Engineer: The target is a beta/gamma crystallin 'Greek key' domain-containing protein from Flavobacteriaceae.

Target sequence: MKSVIILFVVFMSLSFTMEKDNHLKVNNTQKLDTCDFNGKKLYGKIQFVEFANQADIKVQIVNSFPDLKVQFVESFPDKCGEWQVVEFANQADLKVYVTESFPDIKIQTVGSFPGLP

Starting minibinder sequence: QMYTLAEIRRYLRRKLGDNFEITREDNTAYFRFRYRGRTYRARGILLHDSPDITIPAIYGRDARLSRRILREAAQ

Predicted starting complex, target first:
């Protein structure tokens, strides 16, 4: 019991050192409550597109405070945040435009444990 | 397949010699390849907070050909 209290205090101290500066980004992104954007699942076969008007969603790649953690997979992208990159639009479940300006969501690319934060 | 920047740099040097350039800005690796008389440009998405961990997605102008070059270099 006493070891649990000490561990809790250490965690609270680490939280105080976290940078809380979300105001450096001008863009307005919406917090996700489900793994969906405008009726499209945020996983599956993904095509990266060259122009925003071709995309189902615009994403900003960030180092912290993402709306979605994305793991790139080679096959069976069947869980939230699992993205299998494909070449052609007719293969894709979701078309994504990467941008720093006016993204719909912020994503963080991870090696494991994809999904909502 | 996912590859680290170090692996990709090693594979490209083996295949292309010095006819490539990789630069990094934030979460993006920028590739430029001189291959068979052409210049190809692509971007790779880096894993969070890791300059030497995998580049799992290639996108941009010459993404298809760049992925092919990288796959061939890794064989």
């Amino acid at each position: 019991m006493k070891s649990v209290i000490i561990l809790f205090v250490v965690f609270m101290s680490l939280s105080f050192t976290m940078e809380k500066d979300n105001h450096l980004k001008v863009n307005n992104t919406q917090k996700l409550d489900t793994c969906d954007f405008n009726g499209k699942k945020l996983y599956g076969k993904i095509q990266f597109v060259e122009f925003a008007n071709q995309a189902d969603i615009k994403v900003q790649i960030v180092n912290s405070f993402p709306d979605l953690k994305v793991q790139f997979v080679e096959s069976f992208p069947d869980k939230c945040g699992e993205w299998q990159v494909v070449e052609f639009a007719n293969q894709a479940d979701l078309k994504v435009y990467v941008t720093e300006s006016f993204p719909d969501i912020k994503i963080q690319t991870v090696g494991s444990f994809p999904g909502l934060p | 397949q996912m590859y680290t920047l170090a692996e990709i740099r090693r594979y490209l040097r083996r295949k292309l010699g010095d006819n490539f350039e990789i630069t990094r800005e934030d979460n993006t690796a920028y590739f430029r390849f001189r291959y068979r008389g052409r210049t190809y440009r692509a971007r790779g998405i880096l894993l969070h907070d890791s300059p030497d961990i995998t580049i799992p997605a290639i996108y941009g102008r010459d993404a298809r050909l760049s992925r092919r070059i990288l796959r061939e270099a890794a064989q």

All structures and binding effects here are computed predictions, not experimental measurements.

The first variant makes N27L and T28I in the binder. Loop residue N27 rests on target I61 and hydrogen-bonds to N63, while strand residue T28 has no steady target contact. Does the pair reduce the binder's hold?

Analyst: No, the predicted hold becomes firmer, and this becomes the current lead. L27 lies against target I61, V62 and N63. Leucine plausibly suits that partly nonpolar patch, though its effect cannot be separated from that of I28, which makes no steady contact.

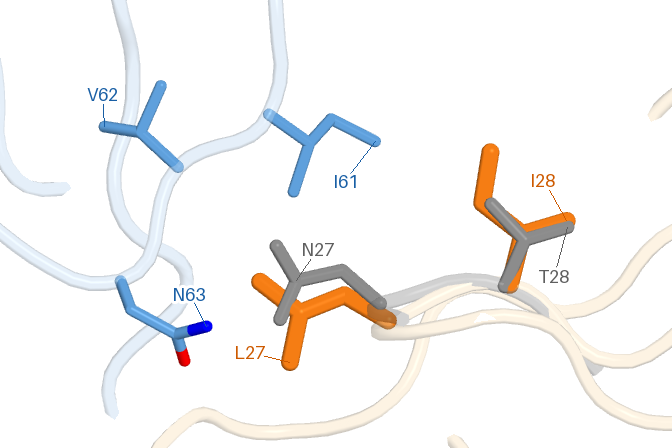
N27L and T28I, with old side chains in gray, new ones in orange, and target I61, V62 and N63 in blue. The close-ups each come from a single predicted structure, whose polar contacts are dashed; the text goes by what most predictions agree on, which may be fewer bonds.

Engineer: Binder Q1 has a backbone hydrogen bond to target E74, and L27 covers that patch. Are Q1R and L27M expected to increase affinity?

Analyst: No, a large decrease is expected. The variant has no reliable bound position, so contacts cannot show which mutation is responsible.

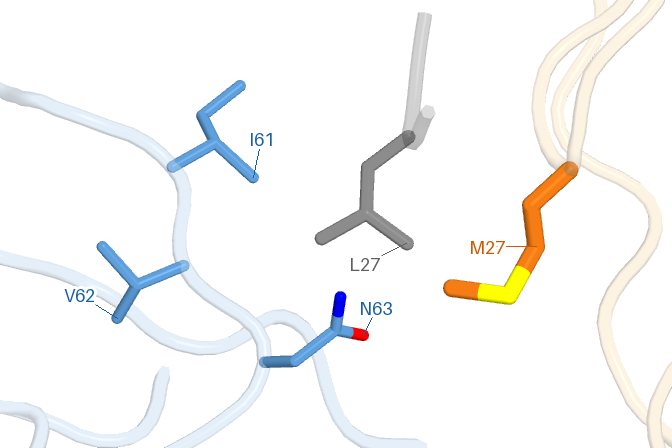
L27M overlaid on the earlier pose, beside target I61, V62 and N63.

Engineer: Could Q1K with G60K cost the binder some grip? Q1 bonds to target E74, and loop residue G60 grazes target E50.

Analyst: Yes, the modelled grip loosens sharply, and no convincing complex emerges. The loop may need glycine's flexibility, but neither mutation is tested alone.

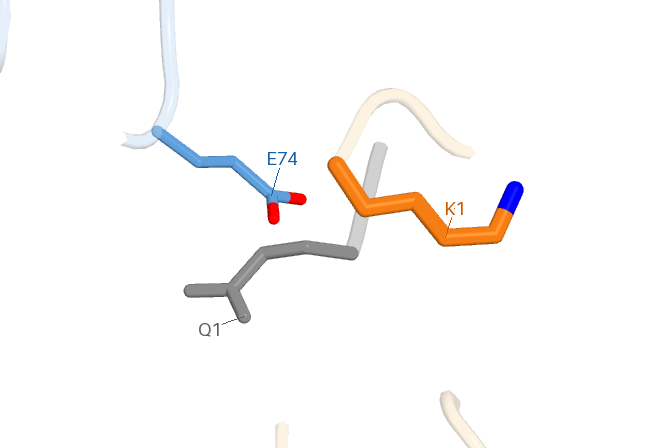
Q1K overlaid on the earlier pose, near target E74.

Engineer: Binder M2, in the opening loop, only brushes target F72 and E74. Is binding lost with M2F?

Analyst: No, predicted binding is gained, and M2F joins the current lead. F2 settles against both residues, probably because its ring offers target F72 a broader surface than methionine does.

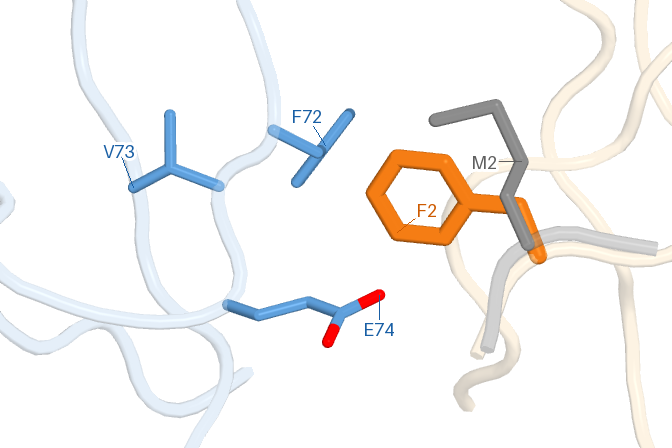
M2F beside target F72, V73 and E74.

Engineer: Next come L27N and H48L. L27 covers target I61 to N63. Binder loop residue H48 lies against target N63 and Q108, hydrogen-bonds to both, and pairs backbones with T109. Does this variant gain or lose affinity?

Analyst: It loses predicted affinity. N27 touches target I61 and bonds to its backbone, but L48 has no steady contact. Leucine cannot reproduce histidine's side-chain hydrogen bonds, which may add to the cost of thinner packing at 27.

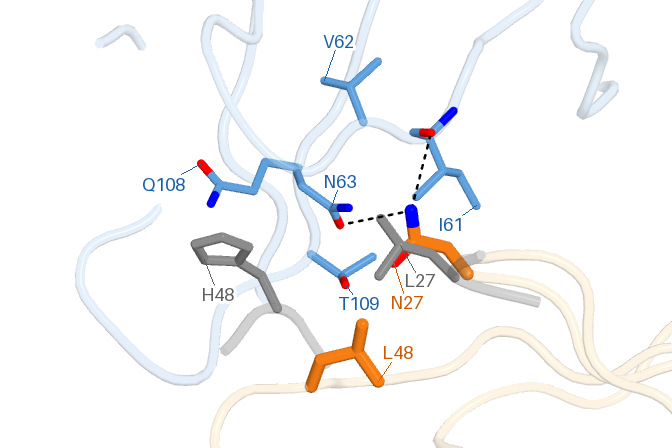
L27N and H48L with target I61, V62, N63, Q108 and T109.

Engineer: Binder I45, on the third strand, nestles among target F48, I61, F72 and T109. Any binding benefit from I45W?

Analyst: None. It is a severe predicted liability, leaving no dependable pose. Tryptophan is probably too bulky for this largely hydrophobic hollow.

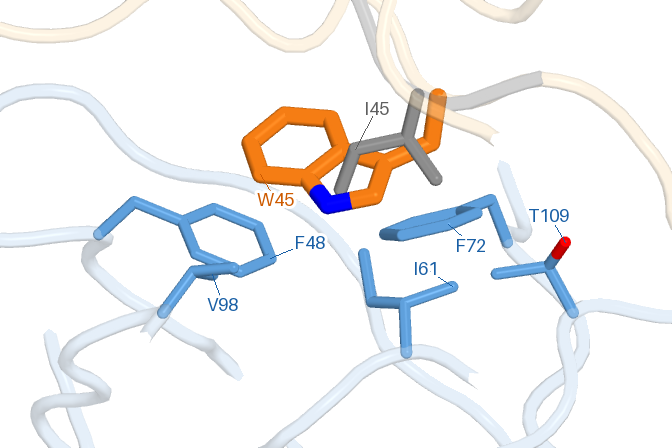
I45W among target F48, I61, F72, V98 and T109.

Engineer: L27G removes the binder side chain lying on target I61, V62 and N63. Does it weaken the hold?

Analyst: Yes, the computed hold is reduced. G27 only skims target I61, suggesting that leucine's packing matters, though glycine may also loosen the loop.

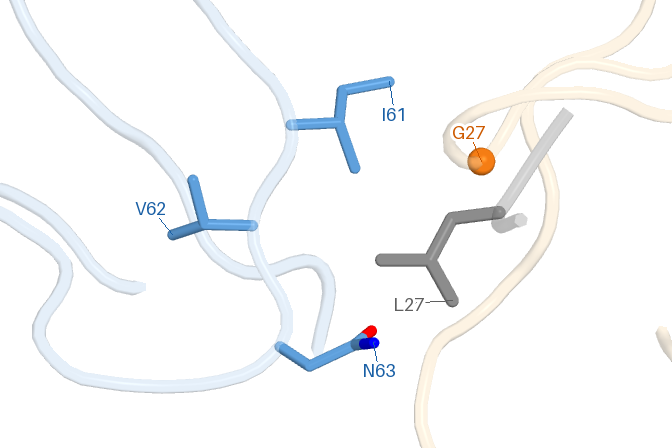
L27G beside target I61, V62 and N63.

Engineer: In the current lead, Q1 only grazes target E74, and loop residue A57 rests on target F72. Should Q1M with A57G raise affinity?

Analyst: No, essentially no change is expected, so neither is kept. M1 has no steady contact, and G57 brushes target F72 and V85. Binder F2 shifts to target G111, while binder R71 gains a salt bridge to target E74, so gains may offset losses.

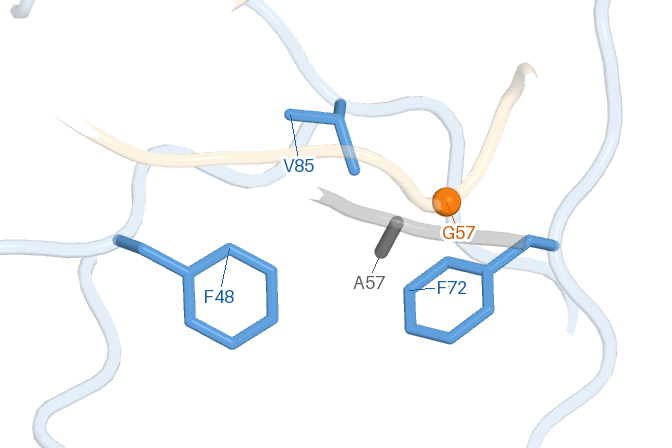
A57G near target F48, F72 and V85.

Engineer: Could Q1N with I45W cost some grip? They replace the light touch on target E74 and the isoleucine in the hydrophobic hollow.

Analyst: Yes, the predicted grip loosens greatly, with no trustworthy placement. I45W does the same alone, so crowding is again the likely cause.

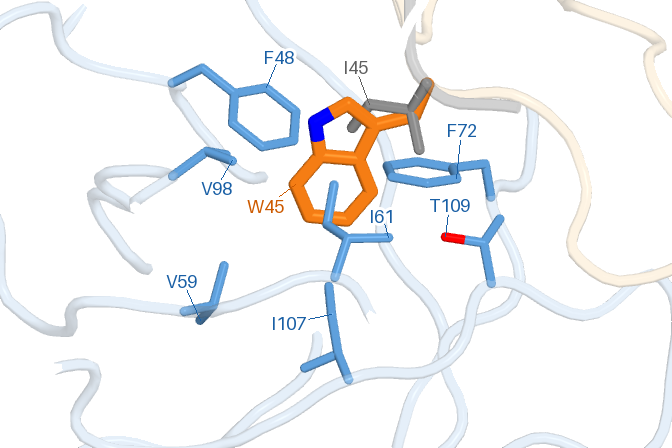
I45W overlaid on the earlier pose, among target residues including F48, I61, F72 and T109.

Engineer: Binder A57 touches target F72, and binder R67, on the second helix, forms a salt bridge with target E87. Is binding lost with A57R and R67K?

Analyst: Yes, predicted binding declines steeply, and the pose is uncertain. Lysine keeps the positive charge, so a long, charged arginine beside target F72 is the likelier cause, though it is not isolated.

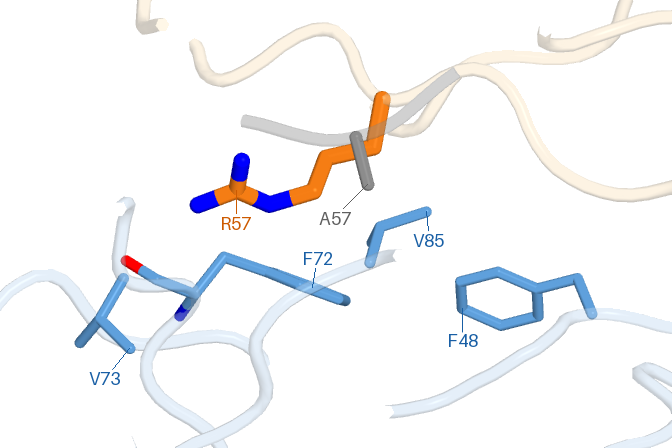
A57R overlaid on the earlier pose, near target F48, F72, V73 and V85.

Engineer: L27N now comes with H48Q, changing the leucine on target I61 to N63 and the histidine bonded to target N63, Q108 and T109. Is affinity gained or lost against the current lead?

Analyst: It is lost in the prediction. N27 touches target I61 and bonds to N63, but Q48 barely reaches N63. Polarity alone seems insufficient to replace histidine, whose ring shape may matter.

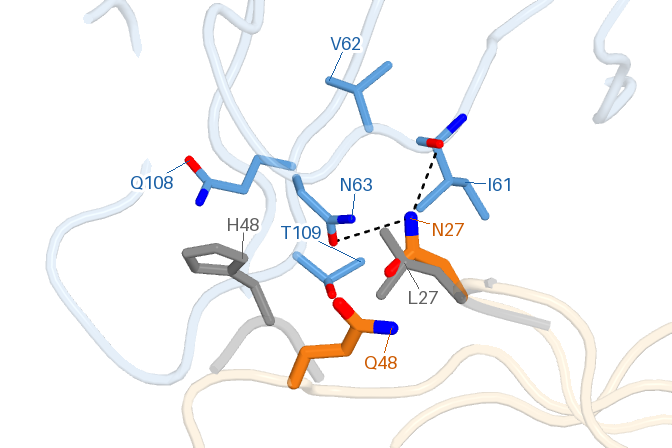
H48Q and L27N with target I61, V62, N63, Q108 and T109.

Engineer: Binder F2 lies against target F72 and E74, while binder loop residue I53 has no steady contact. Any benefit from F2W with I53D?

Analyst: Yes, a predicted benefit, and both enter the current lead. W2 rests on target F72, D53 stays off the target, and binder I28 now reaches target I61. The larger ring or a more polar loop could help, but the contacts do not settle which.

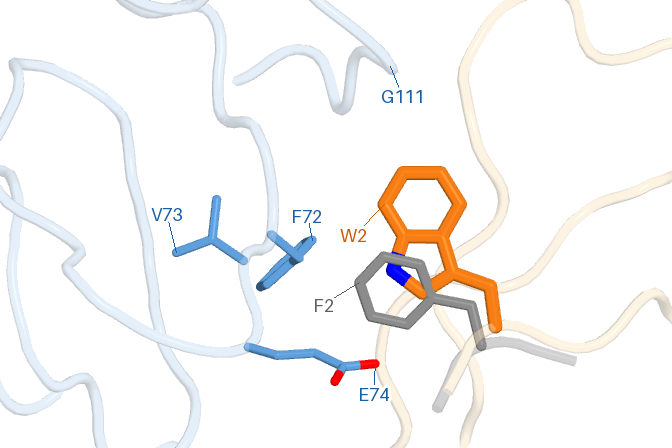
F2W beside target F72, V73, E74 and G111.

Engineer: Binder W2 sits on target F72, and binder loop residue L47 on target T109 and V110. Do W2F and L47E reduce the hold?

Analyst: Yes, the modelled hold is greatly reduced, with no reliable pose. Phenylalanine serves at position 2 in an earlier lead, so suspicion falls on placing a charge against target V110.

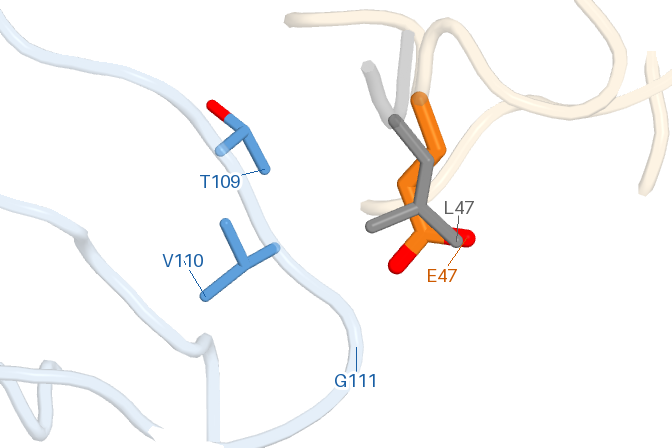
L47E overlaid on the earlier pose, beside target T109, V110 and G111.

Engineer: Is L47E expected to increase affinity alongside F20Y? It replaces the same leucine, while binder F20, on the first strand, has no steady target contact.

Analyst: No, a large decrease is expected, again without a settled complex. The shared L47E suggests that glutamate cannot replace leucine's nonpolar packing.

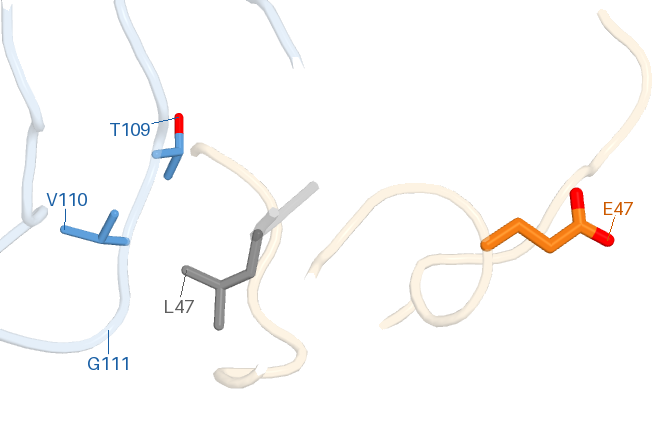
L47E from this variant on the earlier pose, with target T109, V110 and G111.

Engineer: Could L27F cost some grip? It puts a ring where the binder's leucine meets target I61, V62 and N63.

Analyst: Yes, the predicted grip loosens. F27 keeps only target I61, and binder D26 loses its hydrogen bond to target N63 and approaches the like-charged E100. Since glycine also fares worse, the site appears to favor leucine's size and shape.

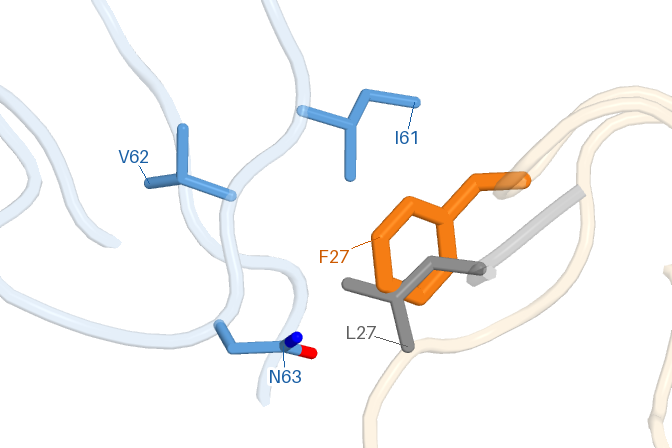
L27F beside target I61, V62 and N63.

Engineer: Binder W2 contacts target F72, and binder loop residue L46 just grazes target T109. Is binding lost with W2F and L46F?

Analyst: No, predicted binding is roughly preserved, and the current lead stays. F2 lies along target F72, V73 and E74, while F46 still only grazes T109. Either ring seems acceptable at position 2.

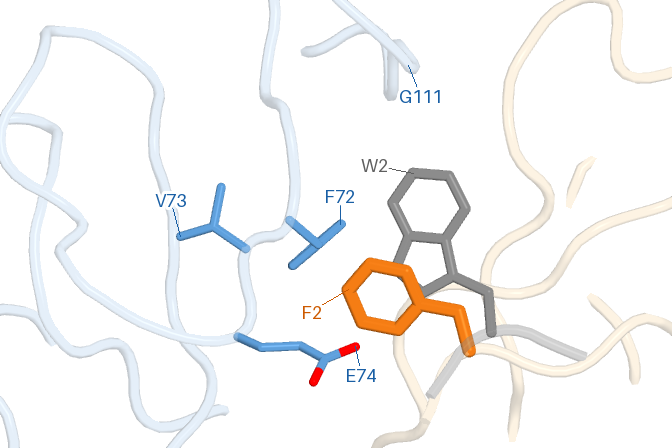
W2F beside target F72, V73, E74 and G111.

Engineer: Binder I28 touches target I61, and binder H48 bonds to target N63, Q108 and T109. Does I28V with H48D gain or lose affinity?

Analyst: It loses a great deal of predicted affinity. V28 keeps its contact, but D48 only brushes target Q108, T109 and G111, and binder L47 comes off target T109 and V110. Losing histidine's network probably unseats this loop.

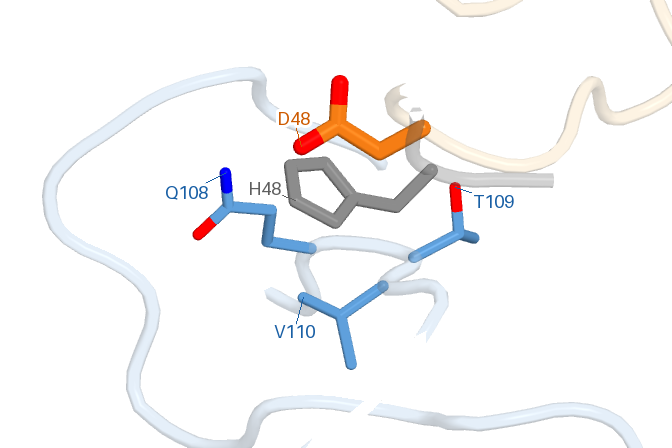
H48D with the old binder overlaid on the new pose, near target Q108, T109 and V110.

Engineer: Any benefit from L47E with H48S? These replace the leucine on target T109 and V110 and the neighboring hydrogen-bonding histidine.

Analyst: None. The pair is a major predicted liability, with no credible pose. That matches the other L47E variants, so serine's own effect is unknown.

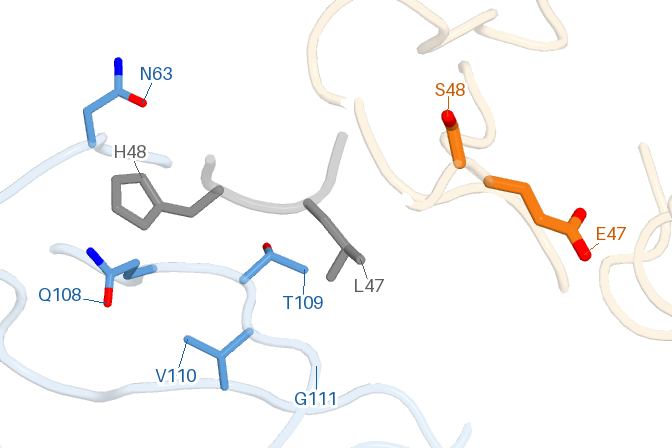
H48S and L47E overlaid on the earlier pose, with target N63, Q108, T109, V110 and G111.

Engineer: Which design is best overall?

Analyst: The current lead, carrying M2W, N27L, T28I and I53D. Its predicted binding is far better than the starting design's, and its interface is modelled with confidence.

Final sequence: QWYTLAEIRRYLRRKLGDNFEITREDLIAYFRFRYRGRTYRARGILLHDSPDDTIPAIYGRDARLSRRILREAAQ

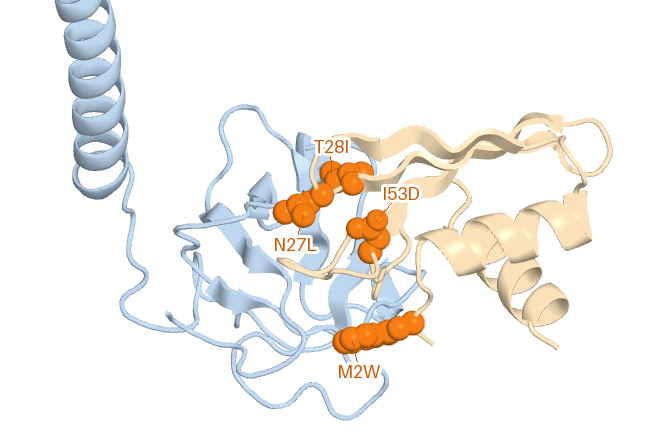
The final complex, with the target in pale blue, the binder in pale orange, and side chains that differ from the start as orange spheres.

Engineer: What does this target want from a binder?

Analyst: The predictions favor closely fitted hydrophobic side chains bordered by hydrogen bonds. On the binder, that means isoleucine at 45 among target F48, I61, F72 and T109, leucine at 27 on target I61 to N63, and an aromatic ring at 2 against target F72. Paired mutations also support leucine at 47 on target T109 and V110, histidine at 48 bonding to target N63, Q108 and T109, and a small residue at 57. Binder Y59 on target F48 and V98, and the salt bridge from binder R67 to target E87, extend the interface, though neither is tested alone.

The predictions argue against tryptophan at 45 and against glycine or phenylalanine at 27. With less certainty about the individual cause, they also disfavor glutamate at 47, arginine at 57 and replacing the histidine at 48.